The target is methylmalonyl-CoA epimerase.

Target sequence: MLDKIEHLGIAVKSLETSDSLFAKLIGKEAYKMEEVEREGVKTSFYQIGESKIELLESTREDSPISKFIEKKGEGVHHIAFGVDNIYAEIERLKKEGFEFISEEPKDGADNKIVVFLHPKSTNGVLIELCQEKR

Starting minibinder sequence: QSEYERRKQQLFDEYKASIDALPAEVGADGMTYDQKNAIAARYSALFEELDEEDEDGGGEDAVEDFYLYWFAVLRRRR

Here is the predicted structure of the unmutated complex.
């Protein structure tokens, strides 16, 4: 069972611009920024209730975020759902006919393990499942 | 399975093998990191060619799947 909306990832061209805009919108500053060069992304994090907004800027011209913006513009890139048991959810969703980009959970932001459903099985929306590492 | 799907899978397997042949940690010195970027750029172009050779109905599927995989699997933190 999906537990909560853990975060929304929003693809943006520039955190310098979008952090200013979203801080005004949300009424508070990002509580964290992460940059991982090998992943080619900078992320600003905003907490809203039990959910987060993650603004995603590509640090490279040829990256998944840059490609998304090129094709679809700035906007919501993915929705992440928190789960208690990611392996059980993978099996459940496969039985329901959903497709995964990769079925092996990988390390994600905020000490989580994550997997992604392929957007072709979810109306073009990239869906992440995330579980706290334990 | 169509010839398109077979060629798509072949290119994907070659990409993964090329990445796996690099050192486990790409340093911040830029040289090994540049090699990883060069491999990604090469395969992005090959997937674009594959999609262009296919009829209009499938025109960007392979390149899109490549970037989805990159984000979902290769982007992970440490």
């Amino acid at each position: 069972m999906l537990d909560k909306i853990e975060h929304l990832g929003i693809a943006v061209k520039s955190l310098e611009t979008s952090d200013s805009l979203f801080a005004k919108l949300i009424g508070k500053e990002a509580y964290k920024m992460e940059e991982v060069e090998r992943e080619g992304v900078k992320t600003s994090f905003y907490q809203i209730g039990e959910s987060k907004i993650e603004l995603l800027e590509s640090t490279r011209e040829d990256s998944p975020i840059s490609k998304f913006i090129e094709k679809k513009g700035e906007g919501v890139h993915h929705i992440a759902f928190g789960v208690d048991n990611i392996y059980a959810e993978i099996e459940r969703l496969k039985k329901e006919g959903f497709e995964f980009i990769s079925e092996e959970p990988k390390d994600g932001a905020d000490n989580k393990i994550v997997v992604f459903l392929h957007p072709k099985s979810t109306n073009g929306v990239l869906i992440e499942l995330c579980q706290e590492k334990r | 399975q169509s010839e398109y799907e077979r060629r798509k899978q072949q290119l994907f397997d070659e990409y993964k093998a090329s990445i796996d042949a690099l050192p486990a940690e790409v340093g911040a010195d830029g040289m090994t990191y540049d090699q990883k970027n060069a491999i990604a750029a090469r395969y992005s172009a090959l997937f674009e060619e594959l999609d262009e050779e296919d009829e209009d109905g499938g025109g960007e599927d392979a390149v899109e799947d490549f970037y989805l995989y990159w984000f979902a699997v290769l982007r992970r933190r440490r």

Nothing here rests on a binding measurement; every structure and outcome is a prediction.

## Step 1: D65T, F71I, R78A

Together, D65T, F71I and R78A give a predicted loss, so the starting design remains the incumbent. On the binder's third helix, Asp65 hydrogen-bonds to target His118, and Phe71 sits among target Pro64, Ile65, His77, His78, Phe116 and Leu126. The binder's terminal Arg78 lies against the like-charged target Arg38. The variant cannot be placed reliably on the target. Losing the ring is a plausible cause, but this step cannot separate the mutations.

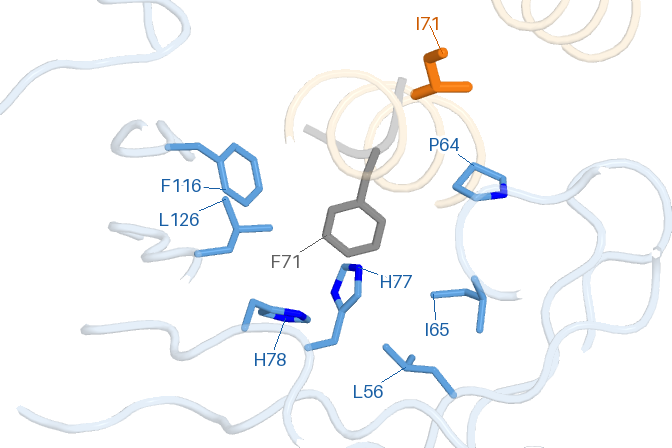
F71I, with the old side chain gray, the new one orange and target residues, including Pro64, His77 and Phe116, blue. The close-ups each come from a single predicted structure, whose polar contacts are dashed; some don't hold up in repeat predictions, and the text doesn't count them.

## Step 2: Y33D, R76H

Y33D with R76H is predicted to be harmless but no improvement, and the incumbent stays. Binder Tyr33, on helix 2, hydrogen-bonds to target Arg60 and the backbone of target Glu37; aspartate keeps only the packing against target Arg38. On helix 3, Arg76 merely grazes the target, whereas histidine rests on target Asp107. Either these differences matter little or they cancel.

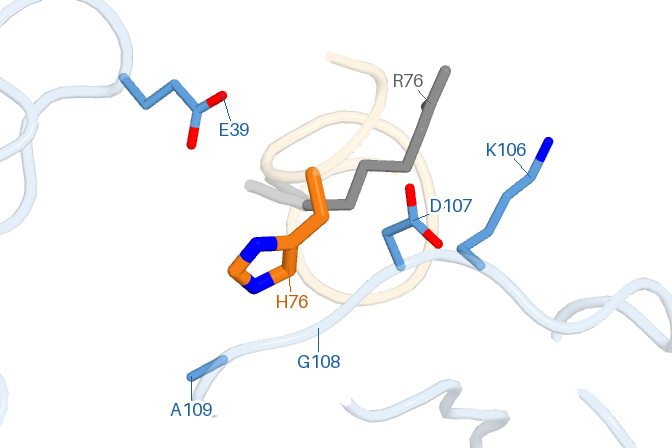
R76H beside target Glu39, Lys106 and Asp107.

## Step 3: F71V

F71V alone is disfavored by the calculation and is dropped. No dependable binding mode emerges for the variant. Valine is hydrophobic but short and branched, and it probably cannot fill the space that the phenyl ring occupies between target Pro64, Ile65, His77 and His78. It is also a poorer helix former.

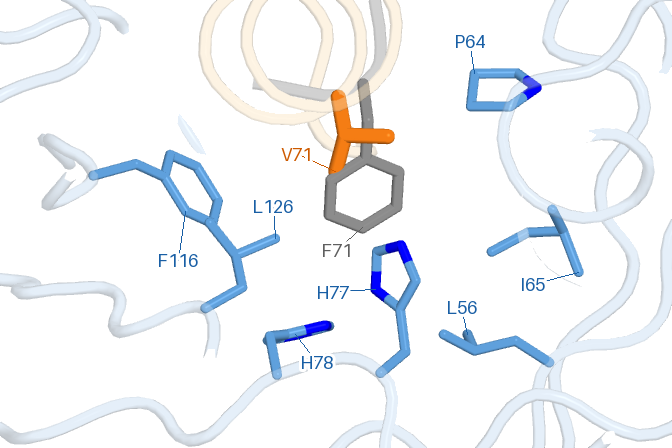
F71V among target Pro64, Ile65, His77, His78 and Phe116.

## Step 4: A72L

A72L leaves predicted affinity about where it was, so the incumbent keeps alanine. From helix 3, binder Ala72 touches target Ile101 and Phe116, while leucine touches only the latter. Nearby, binder Leu74 reaches target Pro64 and binder Arg75 gains a salt bridge to target Glu54, but binder Tyr67 lets go of target Asp62, Ser63 and Pro64. The extra bulk seems to trade one set of contacts for another.

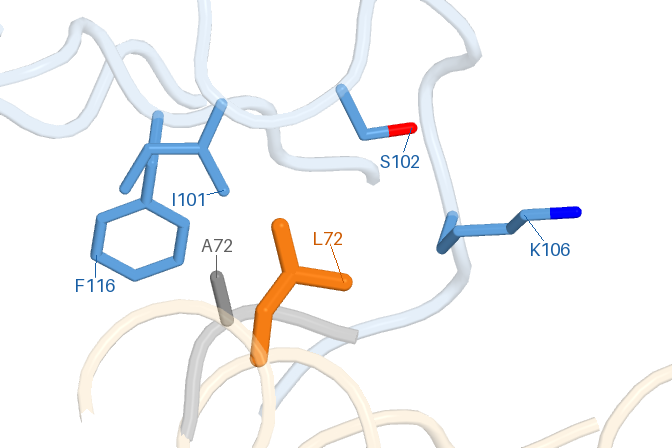
A72L with target Ile101, Ser102, Lys106 and Phe116.

## Step 5: Y33F

By the score, Y33F is level with the incumbent, and it is not adopted. Without its hydroxyl, binder residue 33 loses the hydrogen bonds to target Glu37 and Arg60 and leans only on target Arg38. As step 2 also suggests, those bonds appear to be worth little in this pose, perhaps because water satisfies the same groups just as well.

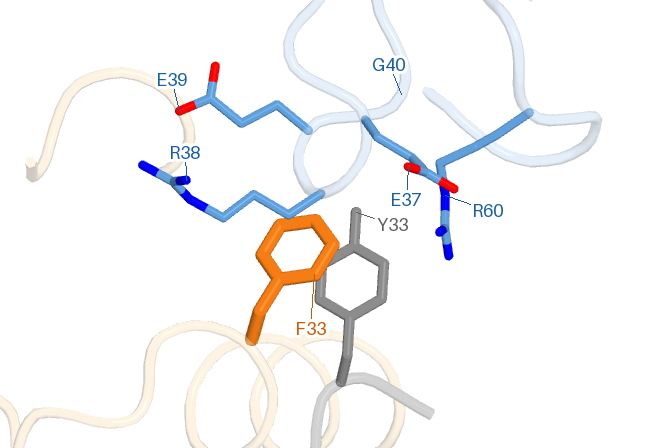
Y33F next to target Glu37, Arg38 and Arg60.

## Step 6: Y33F, F71I

Combining Y33F with F71I is predicted to be harmful, and neither is kept. The complex is too uncertain for new contacts to be read. Since Y33F alone is neutral, the likely cause is isoleucine at binder position 71. Like valine, it offers a branched aliphatic group where the pocket by target His77 and His78 seems to prefer a broad, flat ring.

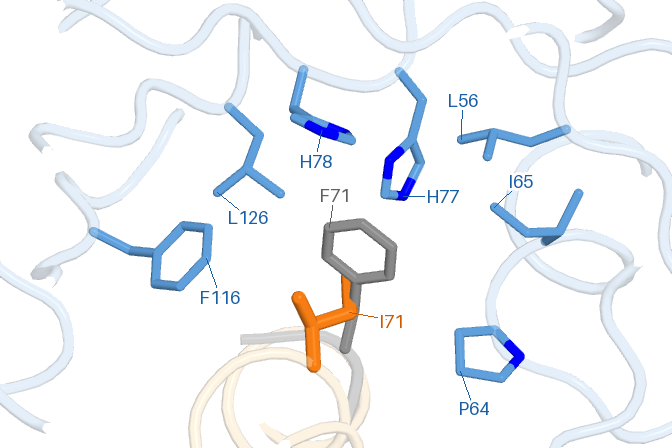
F71I surrounded by target Ile65, His77, His78 and Leu126.

## Step 7: P23E, D65R

P23E and D65R bring a large predicted gain, and this variant becomes the incumbent. Binder position 23, on helix 1, has no persistent target contact before or after. At binder position 65, the aspartate's hydrogen bond to target His118 gives way to arginine packing against target Gly124.

The whole binder also shifts. Its Gln9 now hydrogen-bonds to target Lys120, its Phe12 lies on target His118, and its Tyr33 bonds to the backbone of target Asp62. In exchange, binder Tyr33 leaves target Glu37, binder Glu60 loses its salt bridge to target Lys71, and binder Tyr67 loses its hydrogen bond to target Asp62. Replacing Asp65 may free the target histidine and let helix 1 engage, though neither mutation is tested alone.

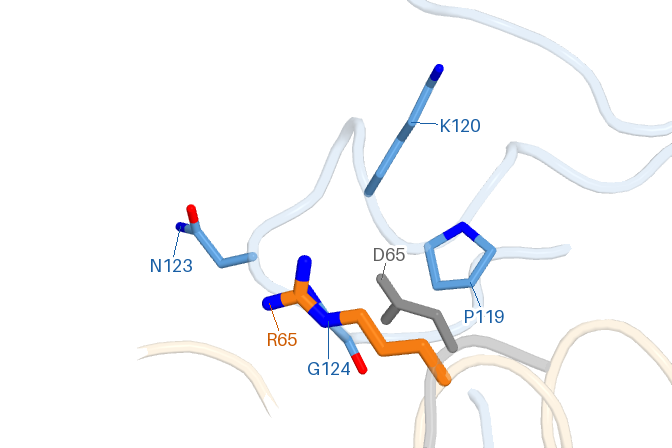
D65R near target Pro119, Lys120 and Gly124, with the old binder laid onto the new pose.

## Step 8: Q9K, V63A, E64R

With Q9K, V63A and E64R, predicted affinity decreases sharply, and the incumbent stands. Binder Lys9 loses the glutamine's hydrogen bond to target Lys120, and on helix 3 the smaller Ala63 no longer reaches target Lys71. Binder Glu64 pairs with target Lys72; arginine puts a like charge there, although it bonds to the backbone of target Gly124.

The binder's Phe12 packing and Tyr33 hydrogen bond also go, and new salt bridges from its Arg77 to target Glu34 and Glu39 do not compensate. Adding positive charge opposite target lysines is probably part of the cost.

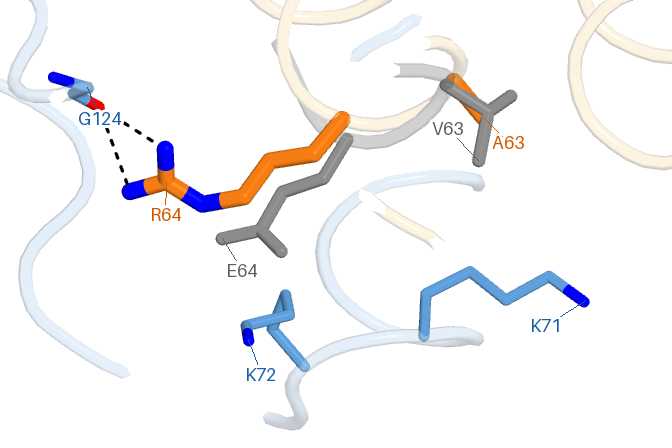
E64R and V63A with target Lys71, Lys72 and Gly124.

## Step 9: E64K, L74K, R76S

The variant carrying E64K, L74K and R76S is far inferior by the score and is discarded. It finds no convincing placement, so only the incumbent's helix 3 contacts offer clues. Binder Lys64 would again set a positive charge against target Lys72. Binder Lys74 would bring a charge to where leucine packs against target Glu39 and Pro64. Binder Ser76 would give up both packing and charge repulsion with target Lys106.

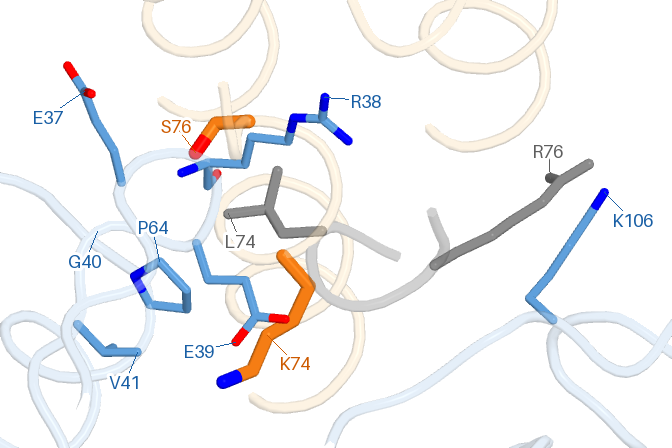
R76S and L74K laid onto the earlier design's pose, near target Glu39, Pro64 and Lys106.

## Step 10: S18A, Y67D

S18A plus Y67D produces a large predicted loss, leaving the incumbent unchanged. Binder position 18, on helix 1, makes no lasting target contact as either residue. Binder Tyr67 lies along target Lys67 and Lys71, while aspartate reaches only the first. The binder's Gln9 and Tyr33 hydrogen bonds and its Phe12 packing disappear too. An acid looks attractive near lysines, but a ring against their aliphatic stems may do more to hold this pose.

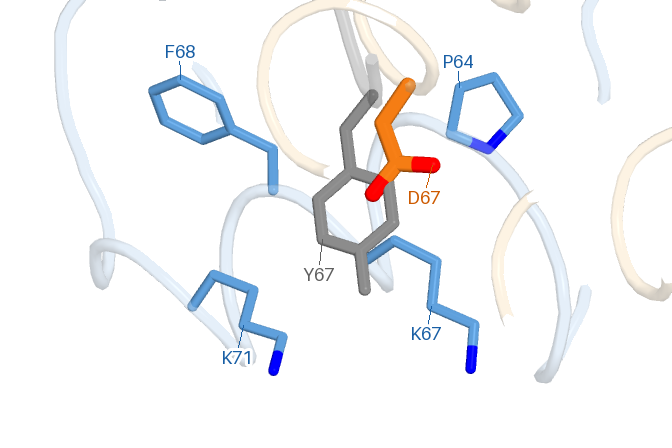
Y67D beside target Pro64, Lys67, Phe68 and Lys71.

## Step 11: K8E

K8E is favored by the calculation and joins the incumbent. Neither lysine nor glutamate at this helix 1 position holds a contact with the target, and the only addition is binder Arg65 settling against target Pro119. The contacts do not really explain the gain, though longer-range electrostatics could contribute.

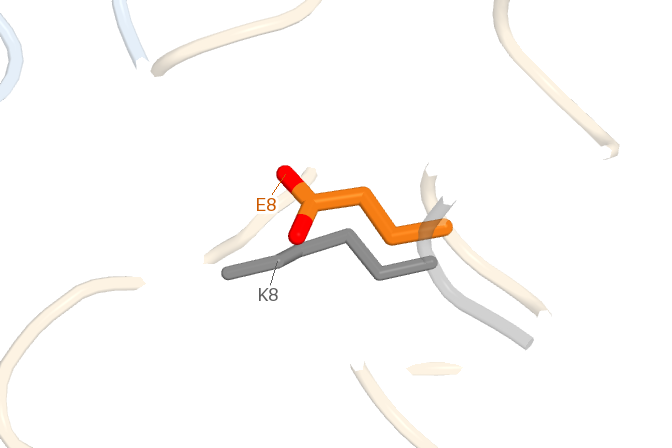
K8E, with no target residue close enough to be drawn.

## Step 12: K16E, Y33F, N37S

When K16E, Y33F and N37S are introduced, predicted affinity increases, and all three are carried forward. Binder residue 16, on helix 1, only brushes target Ile101 either way. On helix 2, Phe33 gives up the tyrosine's contact with target Arg38 and its bond to the target Asp62 backbone, and lies across target Glu39, Gly40, Arg60, Asp62 and Ser63.

Binder Ser37 keeps the asparagine's bond to that same backbone and adds one to the Asp62 side chain, a good partner for a small hydroxyl. This fit may outweigh the contacts lost between binder Val63 and target Lys71, and between binder Trp70 and target Lys67, but no single mutation can be credited.

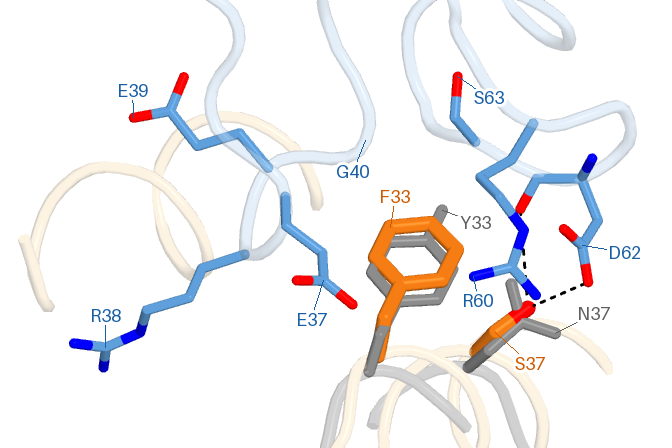
Y33F and N37S with target Glu39, Gly40, Arg60, Asp62 and Ser63.

## Step 13: F33V, E60A, R75M

F33V, E60A and R75M are jointly predicted to be harmful and are set aside. Binder Val33 reaches only target Arg38 and Arg60, and Ala60, in a binder loop, loses the glutamate's hydrogen bond to the backbone of target Gly124. Binder Met75 preserves the arginine's packing against target Glu39 and Phe116, but not its salt bridges to target Glu39 and Glu54 or its hydrogen bond to target His78. Each mutation removes something, so the cost may be shared.

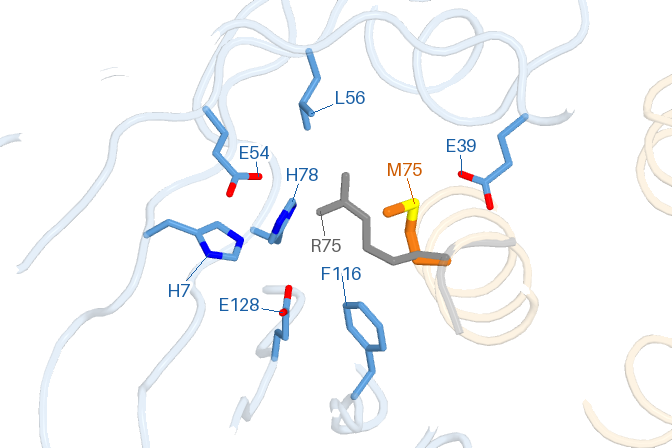
R75M among target Glu39, Glu54, His78 and Phe116.

## Step 14: W70Y, R75H

The pair W70Y and R75H is inferior by the score, and the incumbent holds. Binder Trp70, on helix 3, covers target Asp62, Ser63 and Pro64; tyrosine packs only against the proline, while bonding to the aspartate's backbone. Binder His75 hydrogen-bonds to target Glu39 and touches target Phe116, but forms no salt bridge. Shorter and mostly uncharged, histidine is probably a poor substitute for arginine in this acidic patch.

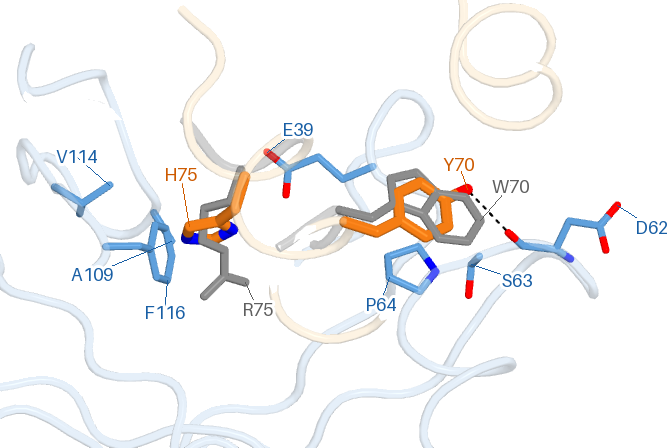
R75H and W70Y near target Glu39, Asp62, Pro64 and Phe116.

## Step 15: R65H, Y67G, R76L

R65H, Y67G and R76L are strongly disfavored by the calculation and go no further. Binder His65 adds target His118 to its contacts, and binder Leu76 spreads from target Lys106 onto Gly108, Val114 and Phe116. Binder Gly67, however, abandons target Lys67 and Lys71 and may loosen helix 3.

Binder Phe12 and Tyr69 leave target His118, binder Gln9 swaps target Lys120 for the target Ile101 backbone, and binder Glu8 engages target His118 and Lys120. Given step 10, the missing Tyr67 ring is the leading suspect.

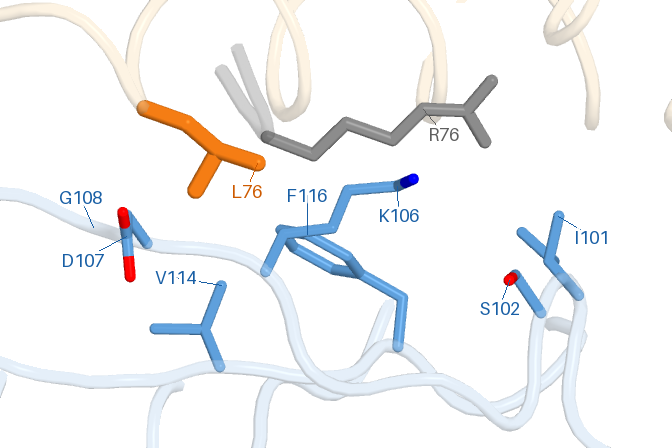
R76L with target Lys106, Gly108, Val114 and Phe116.

## Step 16: D34N, Y67Q, F71I

For D34N, Y67Q and F71I, the result is a large predicted loss, and the incumbent is retained. No trustworthy complex is obtained. Asparagine cannot keep the salt bridge from Asp34, on binder helix 2, to target Arg60. The other mutations remove the binder rings at 67 and 71, whose replacement also accompanies earlier losses.

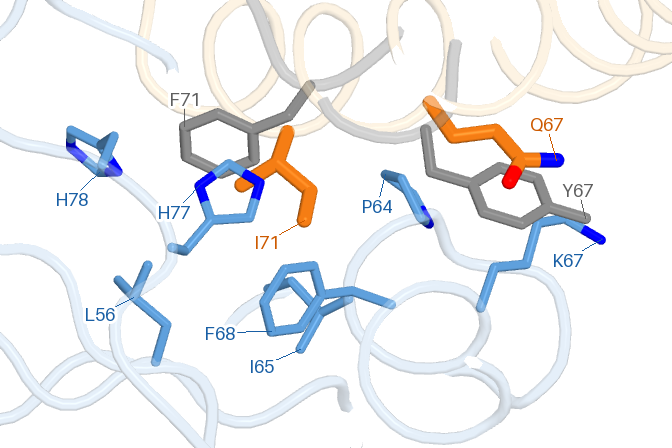
F71I and Y67Q among target Pro64, Ile65, Lys67, His77 and His78.

## The resulting design

The best design overall is the incumbent from step 12, far superior to the start by the score and with a confidently predicted interface. It carries K8E, K16E, P23E, Y33F, N37S and D65R.

Final sequence: QSEYERREQQLFDEYEASIDALEAEVGADGMTFDQKSAIAARYSALFEELDEEDEDGGGEDAVERFYLYWFAVLRRRR

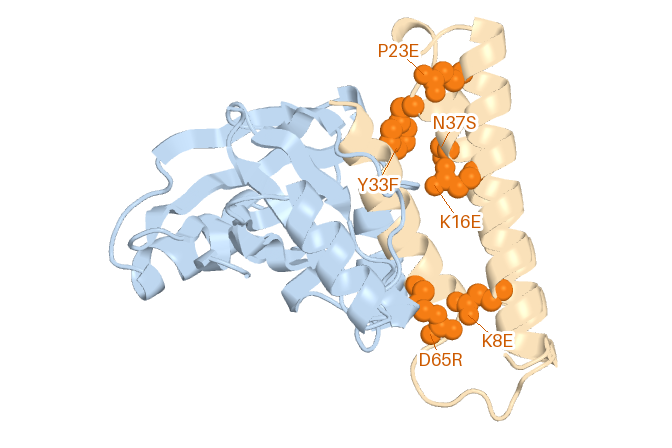
The whole final complex, with the target pale blue, the binder pale orange and side chains that differ from the start as orange spheres.

## What this target wants

The predictions favor an interface built on binder helix 3. The clearest preference is for Phe71, in the pocket of target Pro64, Ile65, His77 and His78, flanked by packing from binder Leu68, Tyr69, Ala72 and Leu74. Combined mutations also point to Tyr67 along target Lys67 and Lys71, a broad Trp70 over target Asp62 to Pro64, an acid at binder position 64 beside target Lys72, and a long, positive Arg75 reaching target Glu39 and Glu54.

They also favor the pose that arrives with binder Arg65 and Glu23, in which binder Gln9 and Phe12 meet target Lys120 and His118. On helix 2, the favored set is a ring at 33, an acid at 34 and a small hydroxyl at 37, facing target Arg60 and Asp62. Glutamate is preferred to lysine at binder position 8, without direct contact.

The calculations disfavor branched aliphatic residues at binder position 71, along with variants that make 64 positive, strip the ring from 67 or take the charge from 75.